# Side-chain recognition between an antibody Fv and TetD

The target is the TetD protein of transposon Tn10, from Enterobacteriaceae.

Target sequence: MNVSIKNNSDINDLARWIDDHLEMELSVDIVAKKAGYSKWYLQRLYKYVIGIPLGRYIRDSRLTNAAEELRSTTESVTTIAFKYQFDSQQTFTRAFTRRFGISPVAYRKLAKEEVRWNG

Starting Fv, with its heavy chain (HC) and light chain (LC) each numbered sequentially: VH: EVQLVQSGAEVKKPGASVKVSCKASGYNFTDYNTHWVRQAPGQGLEWIGYIILIISLRTYRRKFQGRVTMTADTSTSTVYMELSSLRSEDTAVYYCARFLTTPDSSIGLDYWGQGTLVTVSS VL: DVQVTQSPSSLSASVGDRVTITCRSSQSLLDSSGDNLLSWYLHKPGKAPQLLIYEASNRASGVPDRFSGSGSGTDFTLTISSLQPEDFATYYCQQLLSSSYTFGQGTKVEIK

Predicted structure:
Amino acid sequence: MNVSIKNNSDINDLARWIDDHLEMELSVDIVAKKAGYSKWYLQRLYKYVIGIPLGRYIRDSRLTNAAEELRSTTESVTTIAFKYQFDSQQTFTRAFTRRFGISPVAYRKLAKEEVRWNG
Amino acid sequence: EVQLVQSGAEVKKPGASVKVSCKASGYNFTDYNTHWVRQAPGQGLEWIGYIILIISLRTYRRKFQGRVTMTADTSTSTVYMELSSLRSEDTAVYYCARFLTTPDSSIGLDYWGQGTLVTVSS
Amino acid sequence: DVQVTQSPSSLSASVGDRVTITCRSSQSLLDSSGDNLLSWYLHKPGKAPQLLIYEASNRASGVPDRFSGSGSGTDFTLTISSLQPEDFATYYCQQLLSSSYTFGQGTKVEIK
């Protein structure tokens, strides 16, 4: 796949934009329009430049931000799930546990215990 | 190809500390949990703890709390486990392992390091 | 902590035998999605452990089909349908439901 300096720069800019907009709807249609590429080309280009598929990048980034909110706030798991565009707490909990190997409830408990223990 | 390469065997005296390294290659190790497991002579596998780099979590089995520390160096793709206040009972082979999940499954420890023998003797 | 206990602690068998190992958990290992969070490993002295079975019944990549897992909730079974020379090893179950990730005590399969 031939990737220009402009293509590489565009994708890295898009990744930063995605990171700043994780609470918004980020369908492939919306992201492709933002980037100025076709949906098909964007998905190929994103995977090539970033190293993982666009959809996976968005989901994983949302889950990482959700983990930070679990650690740093008292917001309910349900509120955090909907904040990051998951259809339900159950869907969020499954995705979170698959990604990190620990449930959101368990993570919050352990993260707060680690701070107390180390602090 | 996924590989975990551990540091070499160590001989320590009681009361000392040991730090075992685990260098990952063939995957983005910040995206996966790294677990540590040991096996003492004549004993079964014993889970020690794990580190989740991407969400800054370190969790240890209760019996190791206060004696074990897990750290990482992202520039070298290396995870470390340090065990302090060593006793003869800590003589074991120490393994690092990658914890694998997919969107559909929690799979478990799919790739393991070769093991590091730590011998604690006076 | 969730405890898992294997039975038997050891067994003697011949090549070609059917071998059955059980793992019993102190708590149900079903998660909220109905998946059984139990894995099985093979371990030989001097080598790293090898994942055999995940989520109670799924073979890991590259594992021969003579290995099968079954069970649900608290009771699980690893079966080797026709024991091969390379299968003489110690087998471990591991629970993945709780953050303690407890292993069973192991089952040593020895040549008769």

Every structure described here, and every gain, loss or lack of change, is a computational estimate rather than a measurement.

## The heavy-chain loops near target R98 and R99

The first design carries HC F99T, in CDR-H3, where the original phenylalanine only grazes target G101. The substitution is computed to be neutral, and the starting Fv remains the running best. The threonine makes no lasting contact with TetD. Elsewhere, HC Y50 gains a hydrogen bond to the backbone of target G101 and HC L57 settles against target I102, without net benefit. The aromatic ring appears to contribute little to recognition.

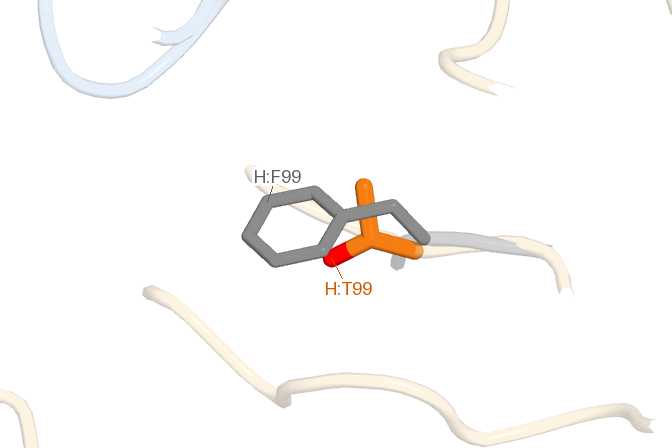
HC F99T, with the old binder laid onto the new pose, the old side chain in gray and the new in orange; target residues, blue in close-ups, are too distant to be drawn here. Here and below, any dashes link polar atoms that lie close in one sampled model; the description keeps to bonds found in a majority of the models.

In CDR-H1, HC D31Y replaces an aspartate that forms a salt bridge with target R99 and hydrogen-bonds to it through its own backbone. This design is computed to be favorable and becomes the running best. The tyrosine keeps the backbone hydrogen bond but gives up the charge pair. No new contact appears, so the contacts do not explain the gain.

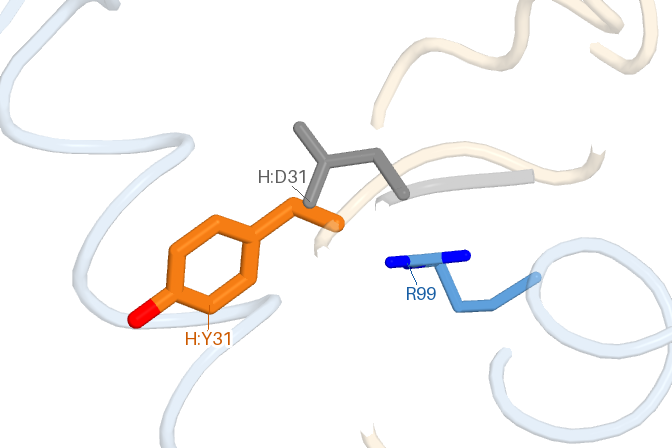
HC D31Y beside target R99.

HC F99R puts a long, positive side chain in place of the CDR-H3 phenylalanine, which in the running best lightly brushes target R98. The computed effect is neutral, and the phenylalanine stays. The arginine finds no stable partner on TetD. HC T101 gains packing against target R99 and a hydrogen bond to its backbone, HC P103 meets target A95, and HC N33 loses its bond to the R99 backbone. Since threonine and arginine are both tolerated, this side chain probably matters little to the interface.

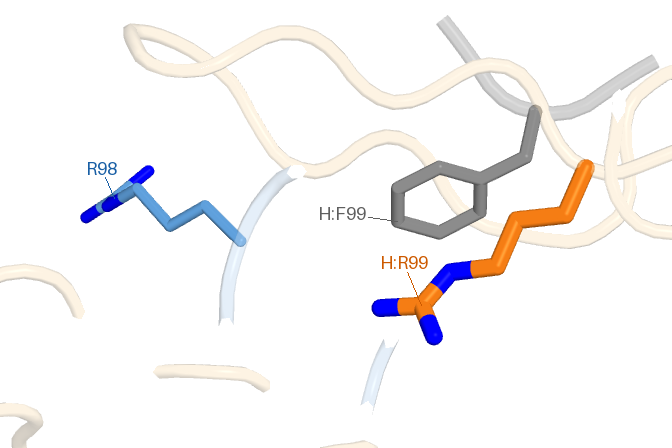
HC F99R with target R98.

Further along CDR-H3, HC S105Y enlarges a serine that makes only glancing contact with target R98. It is computed to be neutral and is not carried forward. The tyrosine engages R98 no more closely than the serine does, which suggests that the position has room for a ring but offers it nothing to hold.

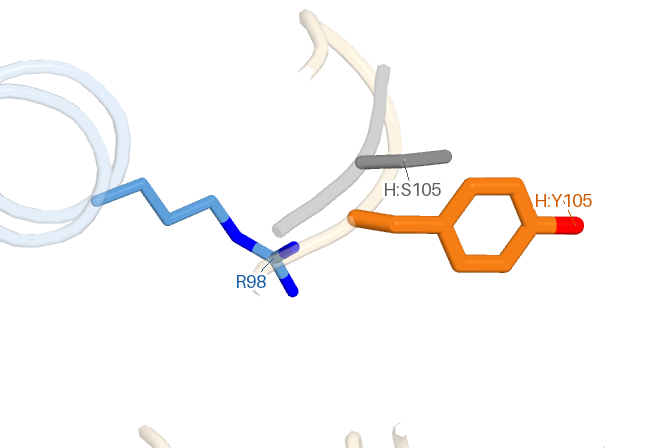
HC S105Y with target R98.

## Polar contacts from target R94 to G101

LC Y101S removes a ring from CDR-L3, at a residue that is only marginally in contact with target G101 in the running best. The change is computed to be neutral, so the tyrosine is retained. The serine has no persistent contact with TetD, and HC N33 loses its hydrogen bonds to the side chain and backbone of target R99. In this setting, neither the ring nor those particular bonds seem essential.

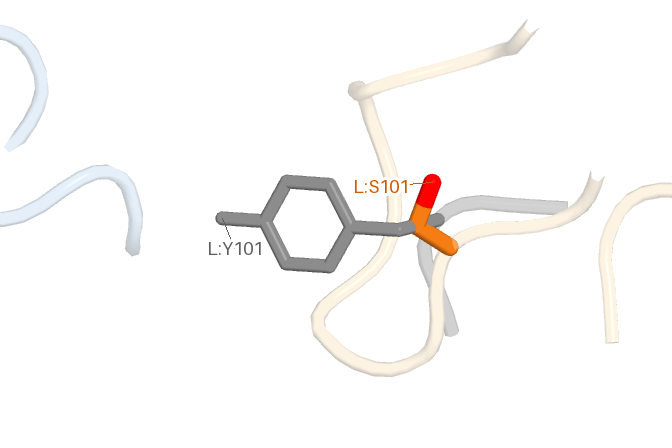
LC Y101S, with the old binder laid onto the new pose and no target residue near enough to be drawn.

HC N33E lengthens and adds negative charge to the CDR-H1 asparagine that hydrogen-bonds to both the side chain and the backbone of target R99. The design is computed to be unfavorable and is set aside. The complex cannot be modelled with confidence, so no contacts can be assigned to the glutamate. One possible reason is that the site needs a hydrogen-bond donor: an amide can donate to a backbone carbonyl, whereas a carboxylate cannot.

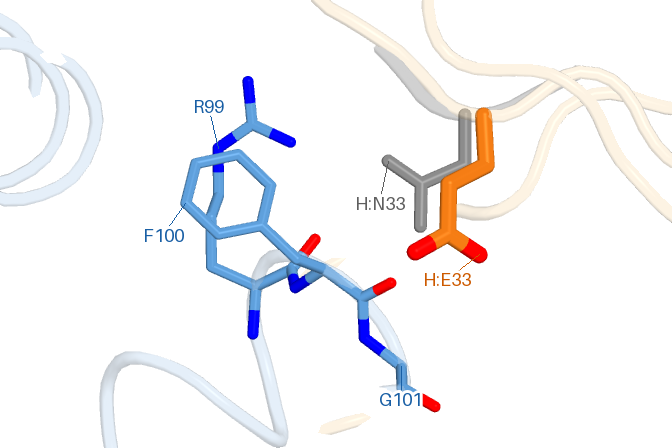
HC N33E with target R99, F100 and G101.

In CDR-L1, LC S33D introduces an acid where a serine hydrogen-bonds to target R94 and rests against it. The outcome is computed to be neutral, leaving the running best unchanged. The aspartate preserves the packing and forms salt bridges with target R94 and R98. These may only repay the cost of stripping water from the new charge, particularly as LC D35 already pairs with the same arginines in the starting complex.

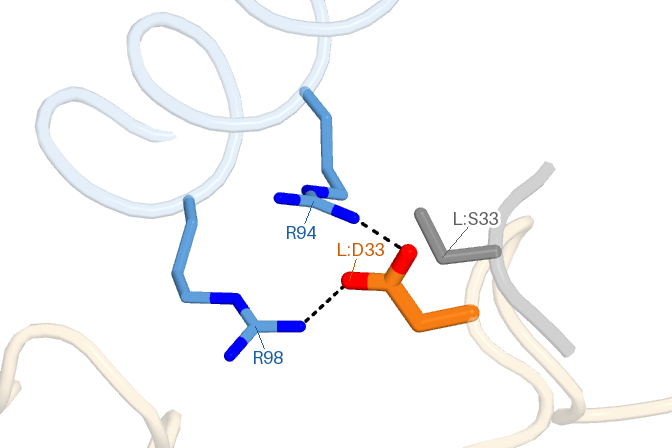
LC S33D with target R94 and R98.

HC D104E adds a methylene group to a CDR-H3 aspartate that lies at the fringe of target R94 and R98 in the running best. This substitution is also computed to be neutral and is not kept. The glutamate hydrogen-bonds to R98 through its backbone. Such a bond does not require a longer side chain, so the extra reach probably goes unused.

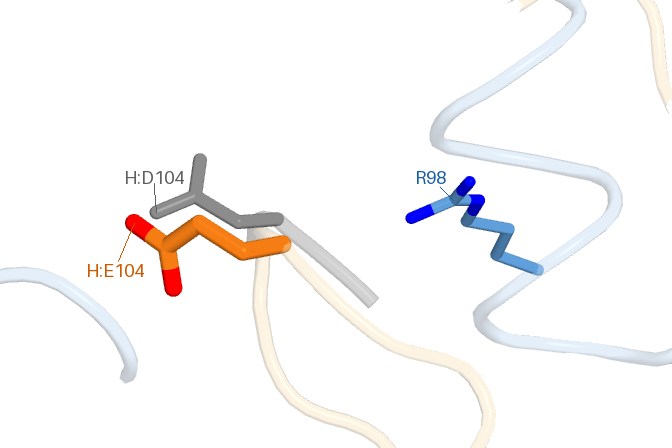
HC D104E with target R98.

HC N33Q extends the asparagine that bonds to the side chain and backbone of target R99, while preserving its amide. It is computed to be favorable and joins HC Y31 in the running best. The glutamine keeps the hydrogen bond to the R99 backbone and loses the one to the side chain. Glutamine and glutamate have nearly the same shape yet opposite outcomes here, so length alone is not enough. A plausible reading is that the position suits a neutral donor, and that the longer amide meets the target backbone with better geometry.

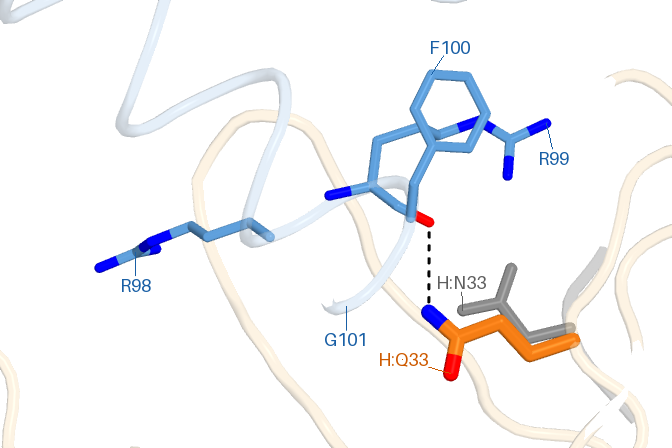
HC N33Q with target R98, R99, F100 and G101.

## Packing against the target helices

HC S106I exchanges a small polar residue in CDR-H3, which scarcely reaches target R98, for a branched hydrocarbon. The design is computed to be favorable and takes over as the running best. The isoleucine packs against R98, probably using the nonpolar stretch that an arginine carries below its charged tip.

Other contacts shift as well. HC Q33 moves its hydrogen bonding from the backbone of target R99 to that of target F100 and G101, and HC I54 gains packing against F100. HC Y50 loses a bond to the F100 backbone, and HC I55 loses touch with target T64. The benefit may therefore reflect both the direct packing and this resettling.

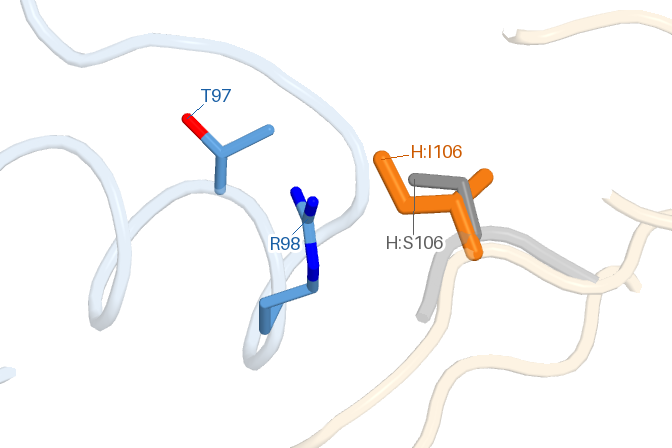
HC S106I with target T97 and R98, the old binder laid onto the new pose.

In CDR-H2, HC I55W replaces an isoleucine that nestles among target A67, F100 and Y107 and hydrogen-bonds to Y107 through its backbone. The substitution is computed to be strongly unfavorable, and the isoleucine stays. No reliable binding pose emerges for the variant. The likely reason is steric: a site that accommodates a compact aliphatic group may have no room for a broad, rigid indole, even though both are hydrophobic.

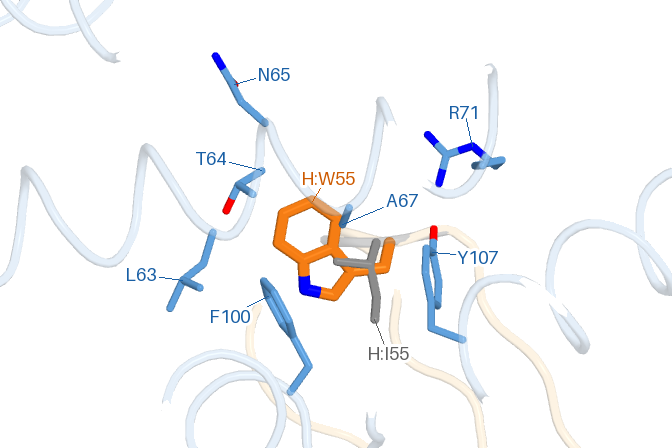
HC I55W, with the variant laid onto the earlier design's pose, among target L63, T64, N65, A67, R71, F100 and Y107.

## The partners of target R99 and R98

HC Y31D restores the starting aspartate in place of the tyrosine, which in the running best lies against target R99. The reversion is computed to be favorable and is carried forward. The aspartate again forms a salt bridge with R99.

The exchange is thus favored in each direction at different points in the series, so neither residue is simply superior. HC N33Q and HC S106I have entered in between, and they may position CDR-H1 so that the charge pair is worth more. The contacts alone do not settle the matter.

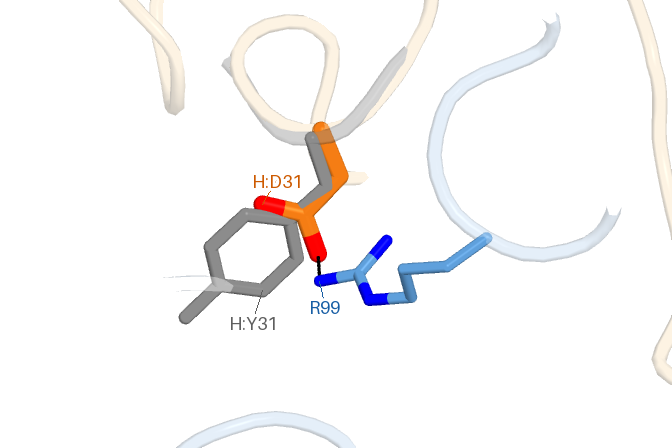
HC Y31D beside target R99.

HC T101F places an aromatic ring in CDR-H3, where a threonine packs against target R98 and hydrogen-bonds to its backbone. This design is computed to be unfavorable by a wide margin and is dropped. The phenylalanine spreads across target R98, R99, F100 and G101, but the hydrogen bond disappears. Also lost are the backbone bond from HC D104 to target R94, the packing of HC I106 against target R98, and a salt bridge from LC D31 to R98. The ring probably wedges the neighboring loops away from their partners, at a cost that its broader contact cannot offset.

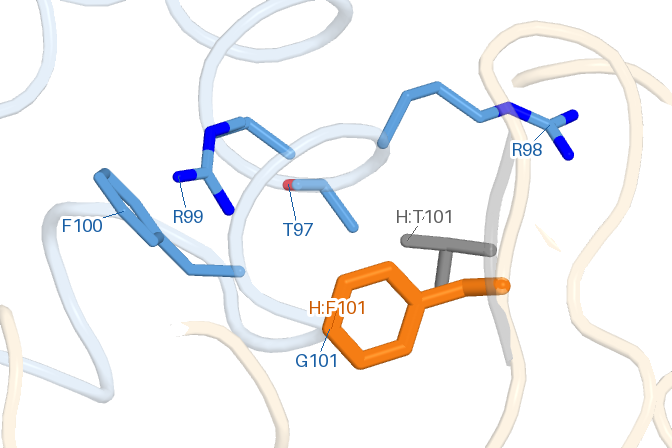
HC T101F with target T97, R98, R99, F100 and G101.

HC I106L moves the branch point of the side chain that rests on target R98. The effect is computed to be neutral, and the running best keeps its isoleucine. The leucine still packs against R98 and also reaches target T97. The position appears to reward an aliphatic group of this size without much regard to its branching.

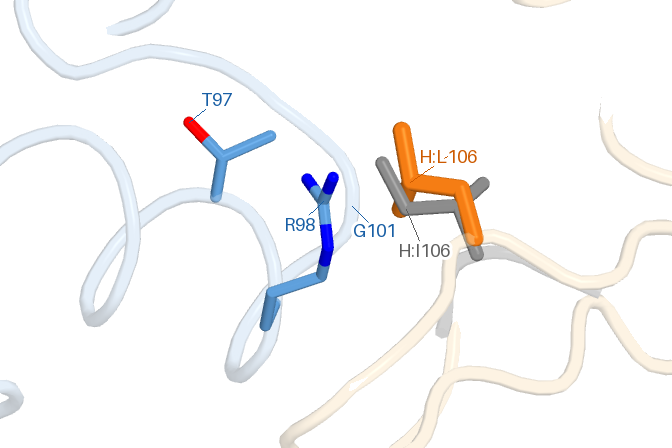
HC I106L with target T97, R98 and G101.

## The interface as a whole

The best design of the series differs from the start by HC N33Q + HC S106I, with HC position 31 back at aspartate. Relative to the starting Fv it is computed to be strongly favorable, and its interface is predicted with confidence.

Final Fv: VH: EVQLVQSGAEVKKPGASVKVSCKASGYNFTDYQTHWVRQAPGQGLEWIGYIILIISLRTYRRKFQGRVTMTADTSTSTVYMELSSLRSEDTAVYYCARFLTTPDSIIGLDYWGQGTLVTVSS VL: DVQVTQSPSSLSASVGDRVTITCRSSQSLLDSSGDNLLSWYLHKPGKAPQLLIYEASNRASGVPDRFSGSGSGTDFTLTISSLQPEDFATYYCQQLLSSSYTFGQGTKVEIK

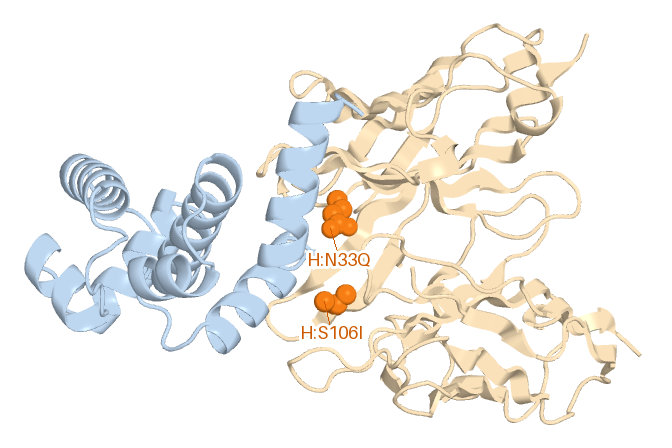
The whole final complex, with TetD in pale blue, the Fv in pale orange and the side chains that differ from the start as orange spheres.

The predictions favor a binder that treats the helical arginines of TetD as both charges and packing surfaces. Acidic residues supply the charge pairs: HC D31 with target R99, LC D31 with target R98, and LC D35 with target R94 and R98. LC S33 and the backbone of HC D104 add hydrogen bonds to R94. Against R98, the favored arrangement is a small hydrogen-bonding threonine at HC 101 together with isoleucine or leucine at HC 106. Where the helix gives way to a loop, at target F100 and G101, the backbone is best served by glutamine at HC 33, among the residues tried.

The hydrophobic surface formed by target A67, F100, Y107 and L110 is matched by the aliphatic side chains of HC I52, I54, I55 and L57. Alongside it, the CDR-H2 backbone hydrogen-bonds to target R71, and HC R58 pairs with target E114.

The predictions argue against tryptophan at HC 55, phenylalanine at HC 101 and glutamate at HC 33. They show little to gain from an extra acid at LC 33, or from the substitutions tried at the loosely engaged HC 99, HC 104, HC 105 and LC 101. Overall they favor modest extensions that reach the target with suitable chemistry, while positions that already fit closely are kept compact.